# Nanobody substitutions at the RelG interface

The target is the bacterial toxin RelG: MDNYELRWKRSALKELRRLPPAAVLKLVELAESLTANPYPNGCRKLSGTEHTYRLRAGDYRLVYQVINGRLIIEVVKVGHRKEVYR

The starting nanobody, numbered sequentially rather than by an antibody scheme: EVQLLESGGGEVQPGGSLRLSCAASGFTLGSYYMSWYRQAPGKQREWVSYIIPAGFPIYAESVKGRFTISRDNAKNTLYLQMSSLRAEDTAVYYCAKNRRGASRITTVEAVDVWGQGTLVTVKP

Predicted starting complex, target first:
């Protein structure tokens, strides 16, 4: 069983703080689930990156990096789909 | 051995305040998702609040604005500051350490270790 450590960039925590409470809960649950499976169904690798992925939670997005040699997942961005796609 | 020990429960009048403490031993509290749950007489245990390792707090709707979860990593202690207490807040309050990788973080199935509980009574 892989035991990834979950980390959050400070900027991602600031973004999370601005979101509606229901979205915050969904995104935190989604991020926690990545420690058991860093590549769940529905994740998409971002073009032009080696280690960056995106997941959906309703109208919101979670962007994270997987650092396999260190067993680390780092959430780098969260936000409404219009803001994350900019 | 991983242990959680709650304290700070007691009787209080409506509108009153209490601070609950949870002393953790056998693990580093700040490295885990930590929670408070409560169980009223005849009811199922329900999630109250959650704090992630990065320090971000999350609250059940019924307590938002009245309760504050916090921690002191140097003392390995979790806190729940309760204010504007109501009769429906009467319950045994439990400190909880969540297991990693859970797909749901606000259910009893996400909990790895429970404390013994501390009783909070809000007099009618």
């Amino acid at each position: 069983m892989d035991n990834y450590e979950l980390r959050w960039k400070r900027s991602a925590l600031k973004e999370l703080r601005r979101l509606p409470p229901a979205a915050v809960l969904k995104l935190v649950e989604l991020a926690e689930s990545l420690t058991a499976n860093p590549y769940p169904n529905g994740c998409r690798k971002l073009s032009g990156t080696e280690h960056t992925y995106r997941l959906r939670a309703g109208d919101y997005r979670l962007v994270y990096q997987v650092i396999n040699g260190r067993l680390i997942i780092e959430v780098v961005k969260v936000g409404h789909r219009k803001e994350v796609y900019r | 051995e991983v242990q959680l020990l709650e304290s700070g429960g007691g009787e209080v009048q409506p509108g009153g305040s209490l601070r609950l403490s949870c002393a953790a031993s056998g693990f580093t509290l700040g490295s885990y998702y930590m929670s408070w749950y409560r169980q009223a007489p005849g009811k199922q245990r329900e999630w109250v609040s959650y704090i992630i390792p990065a320090g971000f707090p999350i609250y059940a709707e019924s307590v938002k604005g009245r309760f504050t979860i916090s921690r002191d990593n140097a003392k390995n202690t979790l806190y729940l500051q309760m204010s504007s207490l109501r009769a429906e807040d009467t319950a045994v309050y439990y400190c909880a350490k969540n297991r990693r990788g859970a797909s749901r973080i606000t259910t009893v199935e996400a909990v790895d270790v429970w404390g013994q509980g501390t009783l909070v009574t809000v007099k009618p």

All structures and binding effects described here come from computation, not experiment.

## Contacts across the CDR loops

The first design combines F56Y, A102Y and T106L. In CDR2, F56 lies against RelG L16, R17 and V24, while in CDR3, A102 grazes RelG E29, E32 and S33, and T106 grazes RelG L25 and E29. The modelled interface deteriorates, so the starting nanobody remains the reference, the best design so far. No reliable binding geometry emerges. Tyrosine may bring a hydroxyl into a largely nonpolar patch, but either CDR3 substitution could also be responsible.

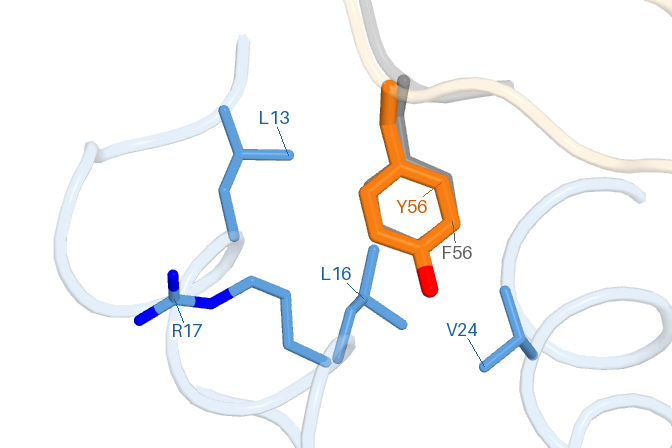
F56Y beside RelG L13, L16, R17 and V24, with the old side chain gray, the new one orange and target residues blue. In every panel, a dashed line is a polar contact in that particular model; the text goes by what most predictions agree on, which may be fewer bonds.

S103T adds a methyl group to a CDR3 serine that lightly touches RelG E29 and S33. It is predicted to be neutral and is not kept. The variant's placement is uncertain, though a peripheral position plausibly tolerates so small a change.

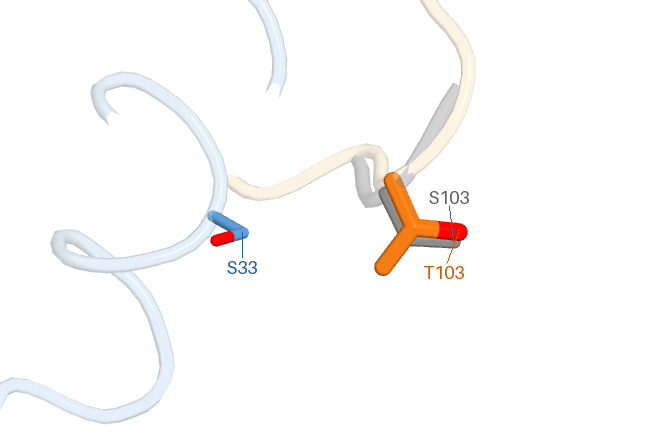
S103T beside RelG S33.

Y33N, I52Y and R104K alter all three loops. Y33 contacts and hydrogen-bonds to RelG E32, I52 rests against RelG W8, and R104 forms a salt bridge with RelG E29. Affinity is expected to stay about the same, and the reference stands. The new contacts cannot be assigned reliably, so tolerance and offsetting effects are both possible.

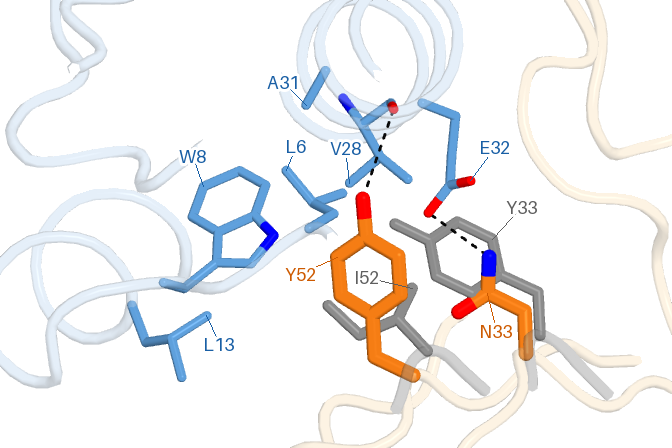
I52Y and Y33N with RelG L6, W8, L13, V28, A31 and E32.

## CDR2 and the hydrophobic patch

I58F enlarges a side chain that meets RelG V24 and V28. The substitution is computed to be unfavorable. There is no dependable model of this complex, but a rigid ring may fit the two helical valines less well than isoleucine does.

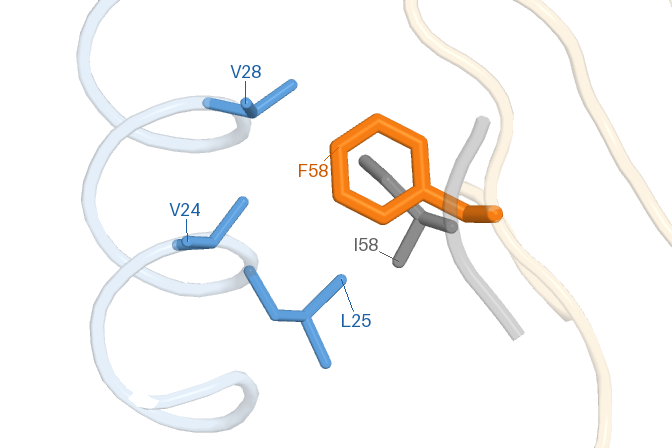
I58F with RelG V24, L25 and V28.

F56E puts a carboxylate in place of the ring that covers RelG L16, R17 and V24. This is expected to reduce affinity. With the binding geometry unresolved, nothing supports a salt bridge to the target's R17, and the loss of nonpolar contact is the likely cost.

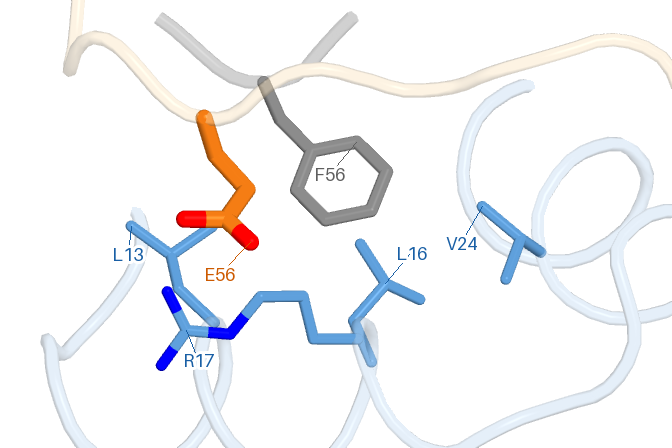
F56E with RelG L13, L16, R17 and V24.

The next design joins I52V, F56Y and G101D. I52 contacts RelG W8, F56 occupies the patch around RelG L16, and the G101 backbone hydrogen-bonds to RelG E32 and T35. The combination is predicted to be deleterious, and its contacts are uncertain. Valine offers less surface and aspartate could repel the target's E32. F56Y now appears in two unfavorable designs, but neither isolates it.

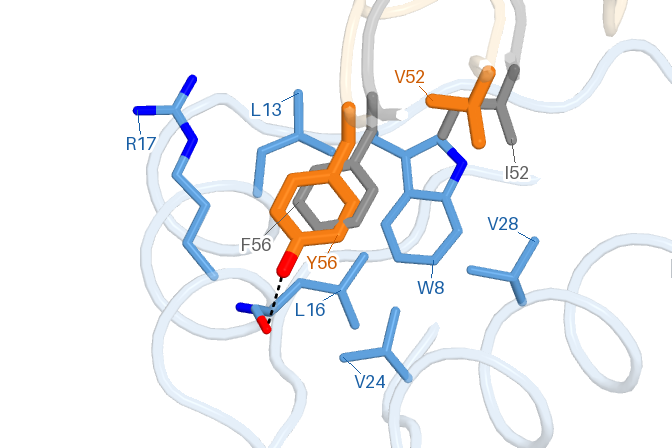
F56Y and I52V with RelG W8, L13, L16, R17, V24 and V28.

## The rim and the loop backbones

S103G removes the side chain that skims RelG E29 and S33. The modelled interface is essentially unchanged, and serine stays. Glycine makes similarly faint contact with RelG E29, E32 and S33, suggesting that the serine hydroxyl contributes little.

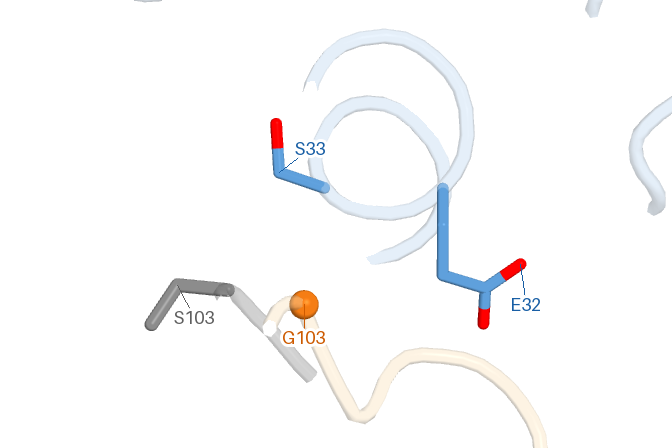
S103G beside RelG E32 and S33.

R100Q takes the charge off a CDR3 residue in glancing contact with RelG E32 and T35. It is predicted to be neutral and is not adopted. Glutamine still brushes RelG E32, while the binder's G101 loses its hydrogen bond to RelG T35. Neither that bond nor the charge appears decisive here.

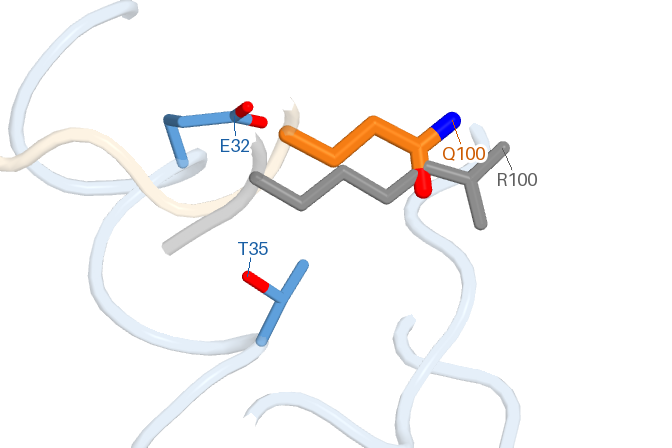
R100Q beside RelG E32 and T35.

P53A replaces a CDR2 proline that has no persistent contact with the target. The modelled interface improves, and this design becomes the reference. Alanine makes no lasting contact either, and the binder's Y33 loses its hydrogen bond to RelG E32, so contacts do not explain the gain. Releasing proline's backbone constraint may help the neighboring residues settle.

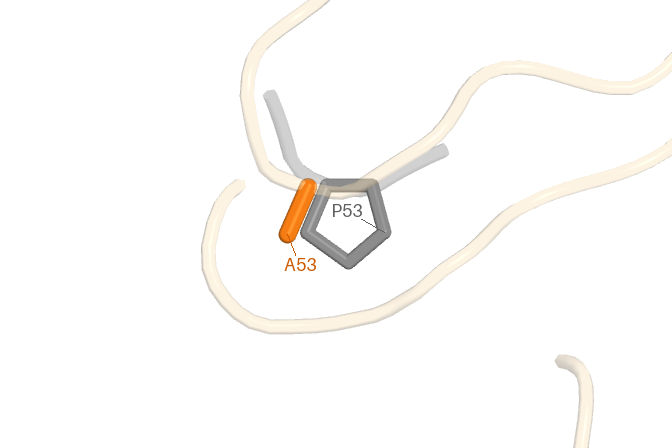
P53A, with no RelG residue close enough to be drawn.

V108P introduces proline at a CDR3 position that does not consistently reach RelG. The computed effect is negligible, leaving the reference as it is. Proline also stays clear of the target, and the loop appears to accommodate it.

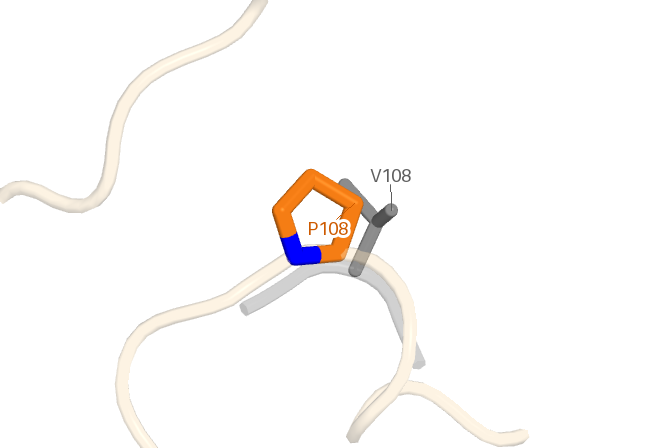
V108P, with no target residue near enough to show.

R100V, A102T and R104N change residues that make only light contact in this reference: R100 with RelG Y4 and T35, A102 with RelG E29, E32 and S33, and R104 with RelG E29. Together they are expected to reduce affinity. The replacements remain peripheral, and the binder's I105 loses its packing against RelG E32, although Y33 regains its bond to that glutamate. Removing two arginines beside an acidic surface may weaken electrostatic attraction.

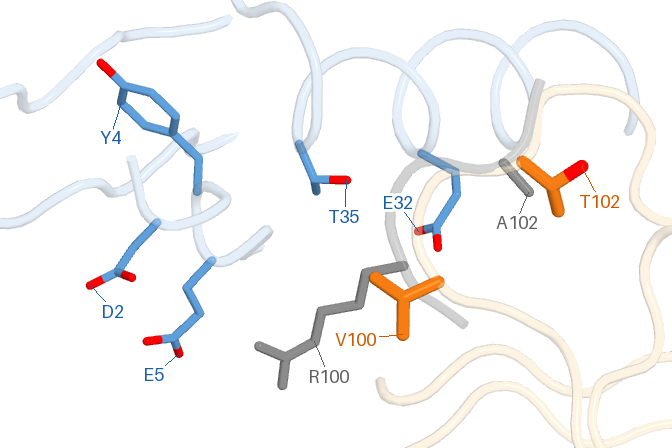
R100V and A102T with RelG D2, Y4, E5, E32 and T35.

P57G comes next, together with S103T and V108P. Neither P57 nor V108 has a stable target contact, and S103 only brushes RelG E29. The set is predicted to be beneficial, and all three enter the reference. Their own contacts hardly change, but in CDR2, I52 now reaches RelG V28, A53 meets RelG L13, and the G55 backbone hydrogen-bonds to RelG R17. In CDR3, T106 loses its packing with RelG L25. Because S103T and V108P are each predicted neutral in earlier designs, extra flexibility from P57G is a plausible cause, though it is never tested alone.

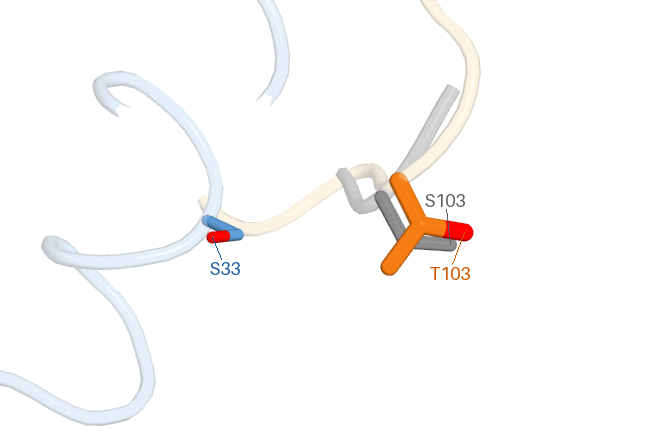
S103T next to RelG S33.

## Around RelG V28, E32 and the N-terminus

I58Y places a phenol ring where isoleucine now contacts RelG V28. The substitution is computed to be strongly unfavorable. No trustworthy bound arrangement is found, but taken with I58F, the result suggests that this site has little room for an aromatic ring.

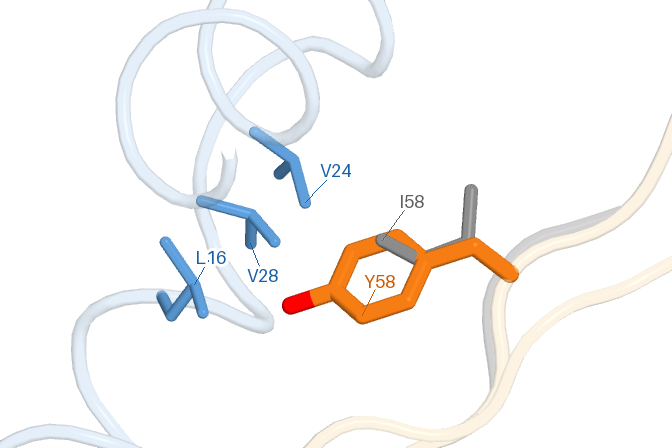
I58Y, laid onto the reference's pose, with RelG L16, V24 and V28.

Another design combines Y32F, R99Y and R100K. The binder's Y32 has no regular target contact and R99 grazes RelG E32, whereas R100 now lies against RelG D2 and T35 and hydrogen-bonds to the backbone of RelG Y4. The modelled interface deteriorates. F32 and Y99 make no sustained contact, and K100 only skims RelG N3 and T35. The binder's A53, G55 and I105 lose their interactions with RelG L13, R17 and V28, respectively, while T106 regains RelG L25. Lysine may be unable to replace arginine's broad hydrogen-bonding group, though the other substitutions could contribute.

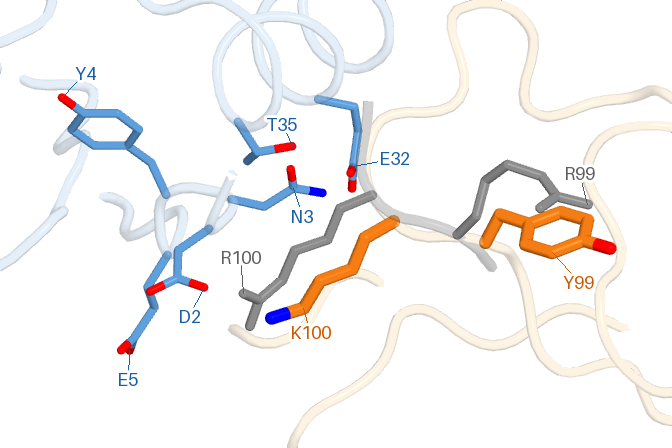
R100K and R99Y with RelG D2, N3, Y4, E5, E32 and T35.

Y33S shrinks a CDR1 residue that, in this reference, contacts RelG L6 and E32 and hydrogen-bonds to RelG W8. It is expected to enhance affinity and is carried forward. S33 hydrogen-bonds to RelG E32, and the binder's Y50 now both bonds to and rests against the same glutamate. A54 gains contact with RelG W8, while I52, A53 and G55 give up their interactions with RelG V28, L13 and R17. The smaller residue probably makes room for two hydroxyls to engage the carboxylate.

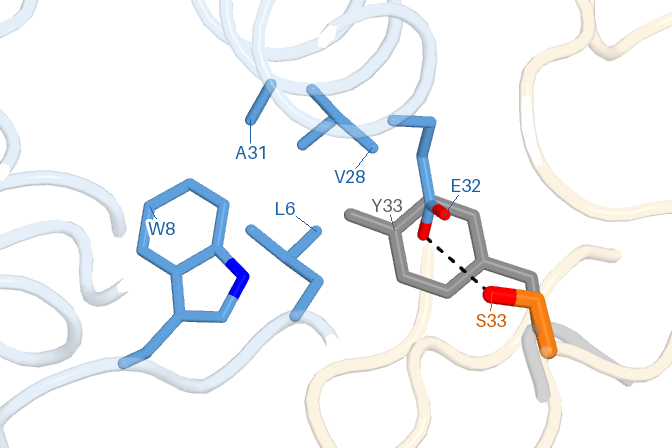
Y33S with RelG L6, W8, V28, A31 and E32.

## CDR2 against RelG W8 and L13

A54M, F56A and G101T are made together. A54 sits against RelG W8 and L13, F56 covers RelG L16, R17 and V24, and the G101 backbone bonds to RelG T35. The design is predicted to be severely deleterious. M54 retains only RelG W8, A56 just reaches RelG L13, and T101 trades the hydrogen bond for slight contact with RelG A36. The binder's Y50 and I52 pick up RelG V28, but I105 loses RelG E32. Removing the phenyl ring is probably costly, as F56E also suggests, although its share cannot be separated out.

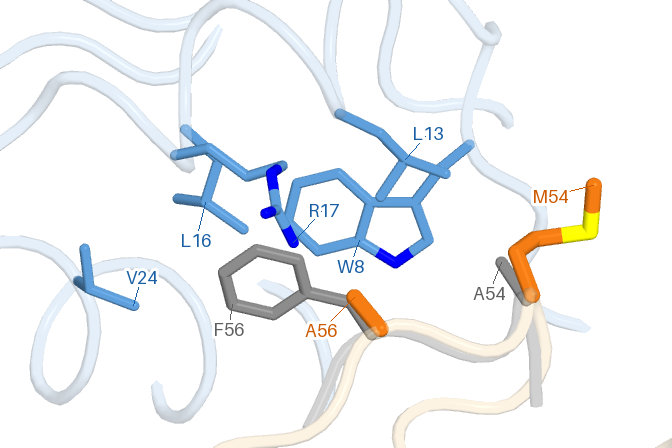
A54M and F56A with RelG W8, L13, L16, R17 and V24.

I52L moves the branch point of a side chain that contacts RelG W8. Predicted affinity holds about level, so isoleucine is retained. Leucine keeps that contact and, along with the binder's Y50, also meets RelG V28. The added contacts bring no clear benefit, suggesting that either aliphatic shape serves.

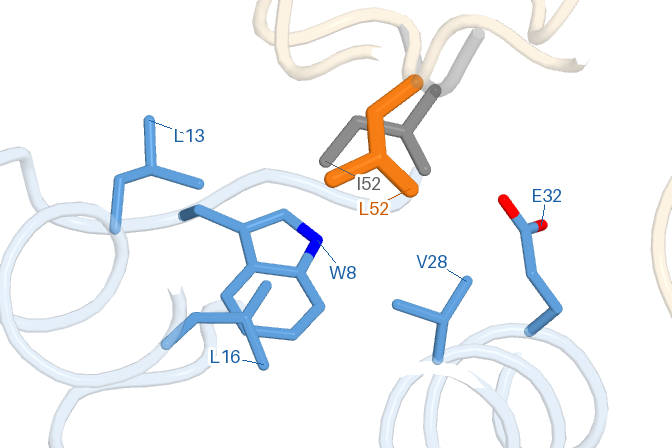
I52L with RelG W8, L13, L16, V28 and E32.

## The whole interface

The best design overall carries Y33S, P53A, P57G, S103T and V108P: EVQLLESGGGEVQPGGSLRLSCAASGFTLGSYSMSWYRQAPGKQREWVSYIIAAGFGIYAESVKGRFTISRDNAKNTLYLQMSSLRAEDTAVYYCAKNRRGATRITTPEAVDVWGQGTLVTVKP

It is computed to be far more favorable than the starting nanobody, and its interface is predicted with moderate confidence.

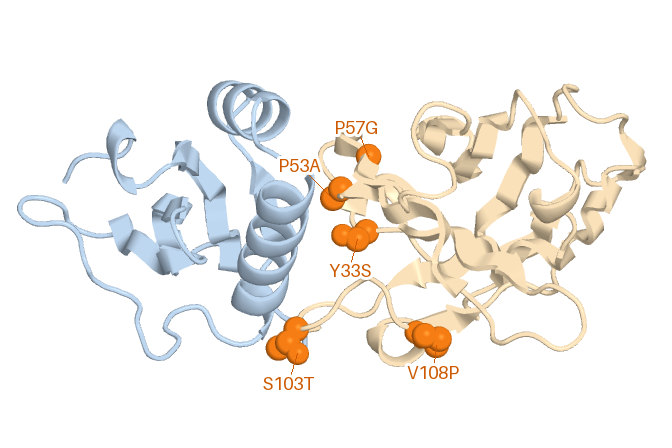
The final complex, with RelG pale blue, the nanobody pale orange and side chains that differ from the start as orange spheres.

The predictions favor a nonpolar CDR2 face: an aliphatic residue at 52 against RelG W8, alanine at 54 against RelG W8 and L13, phenylalanine at 56 over RelG L16, R17 and V24, and isoleucine at 58 against RelG V24 and V28. Single substitutions support the choices at 56 and 58, whereas 54 is only varied in combination. This loop also fares better in the models with alanine replacing proline at 53, and probably with glycine at 57.

On the polar side, the models favor hydroxyl donors, S33 and Y50, for RelG E32. In CDR3, I105 spans RelG L25, V28, E29 and E32 and makes a backbone hydrogen bond with E29, although no alternative is tested. G101 supplies a backbone bond to RelG T35, and R100 contacts RelG N3. Binder positions 103 and 108 tolerate the changes tried.

The predictions argue most clearly against aromatic residues at binder position 58 and against removing the ring at 56. More tentatively, they disfavor tyrosine at 56, a side chain at 101, and losing the arginines at 100 and 104 together.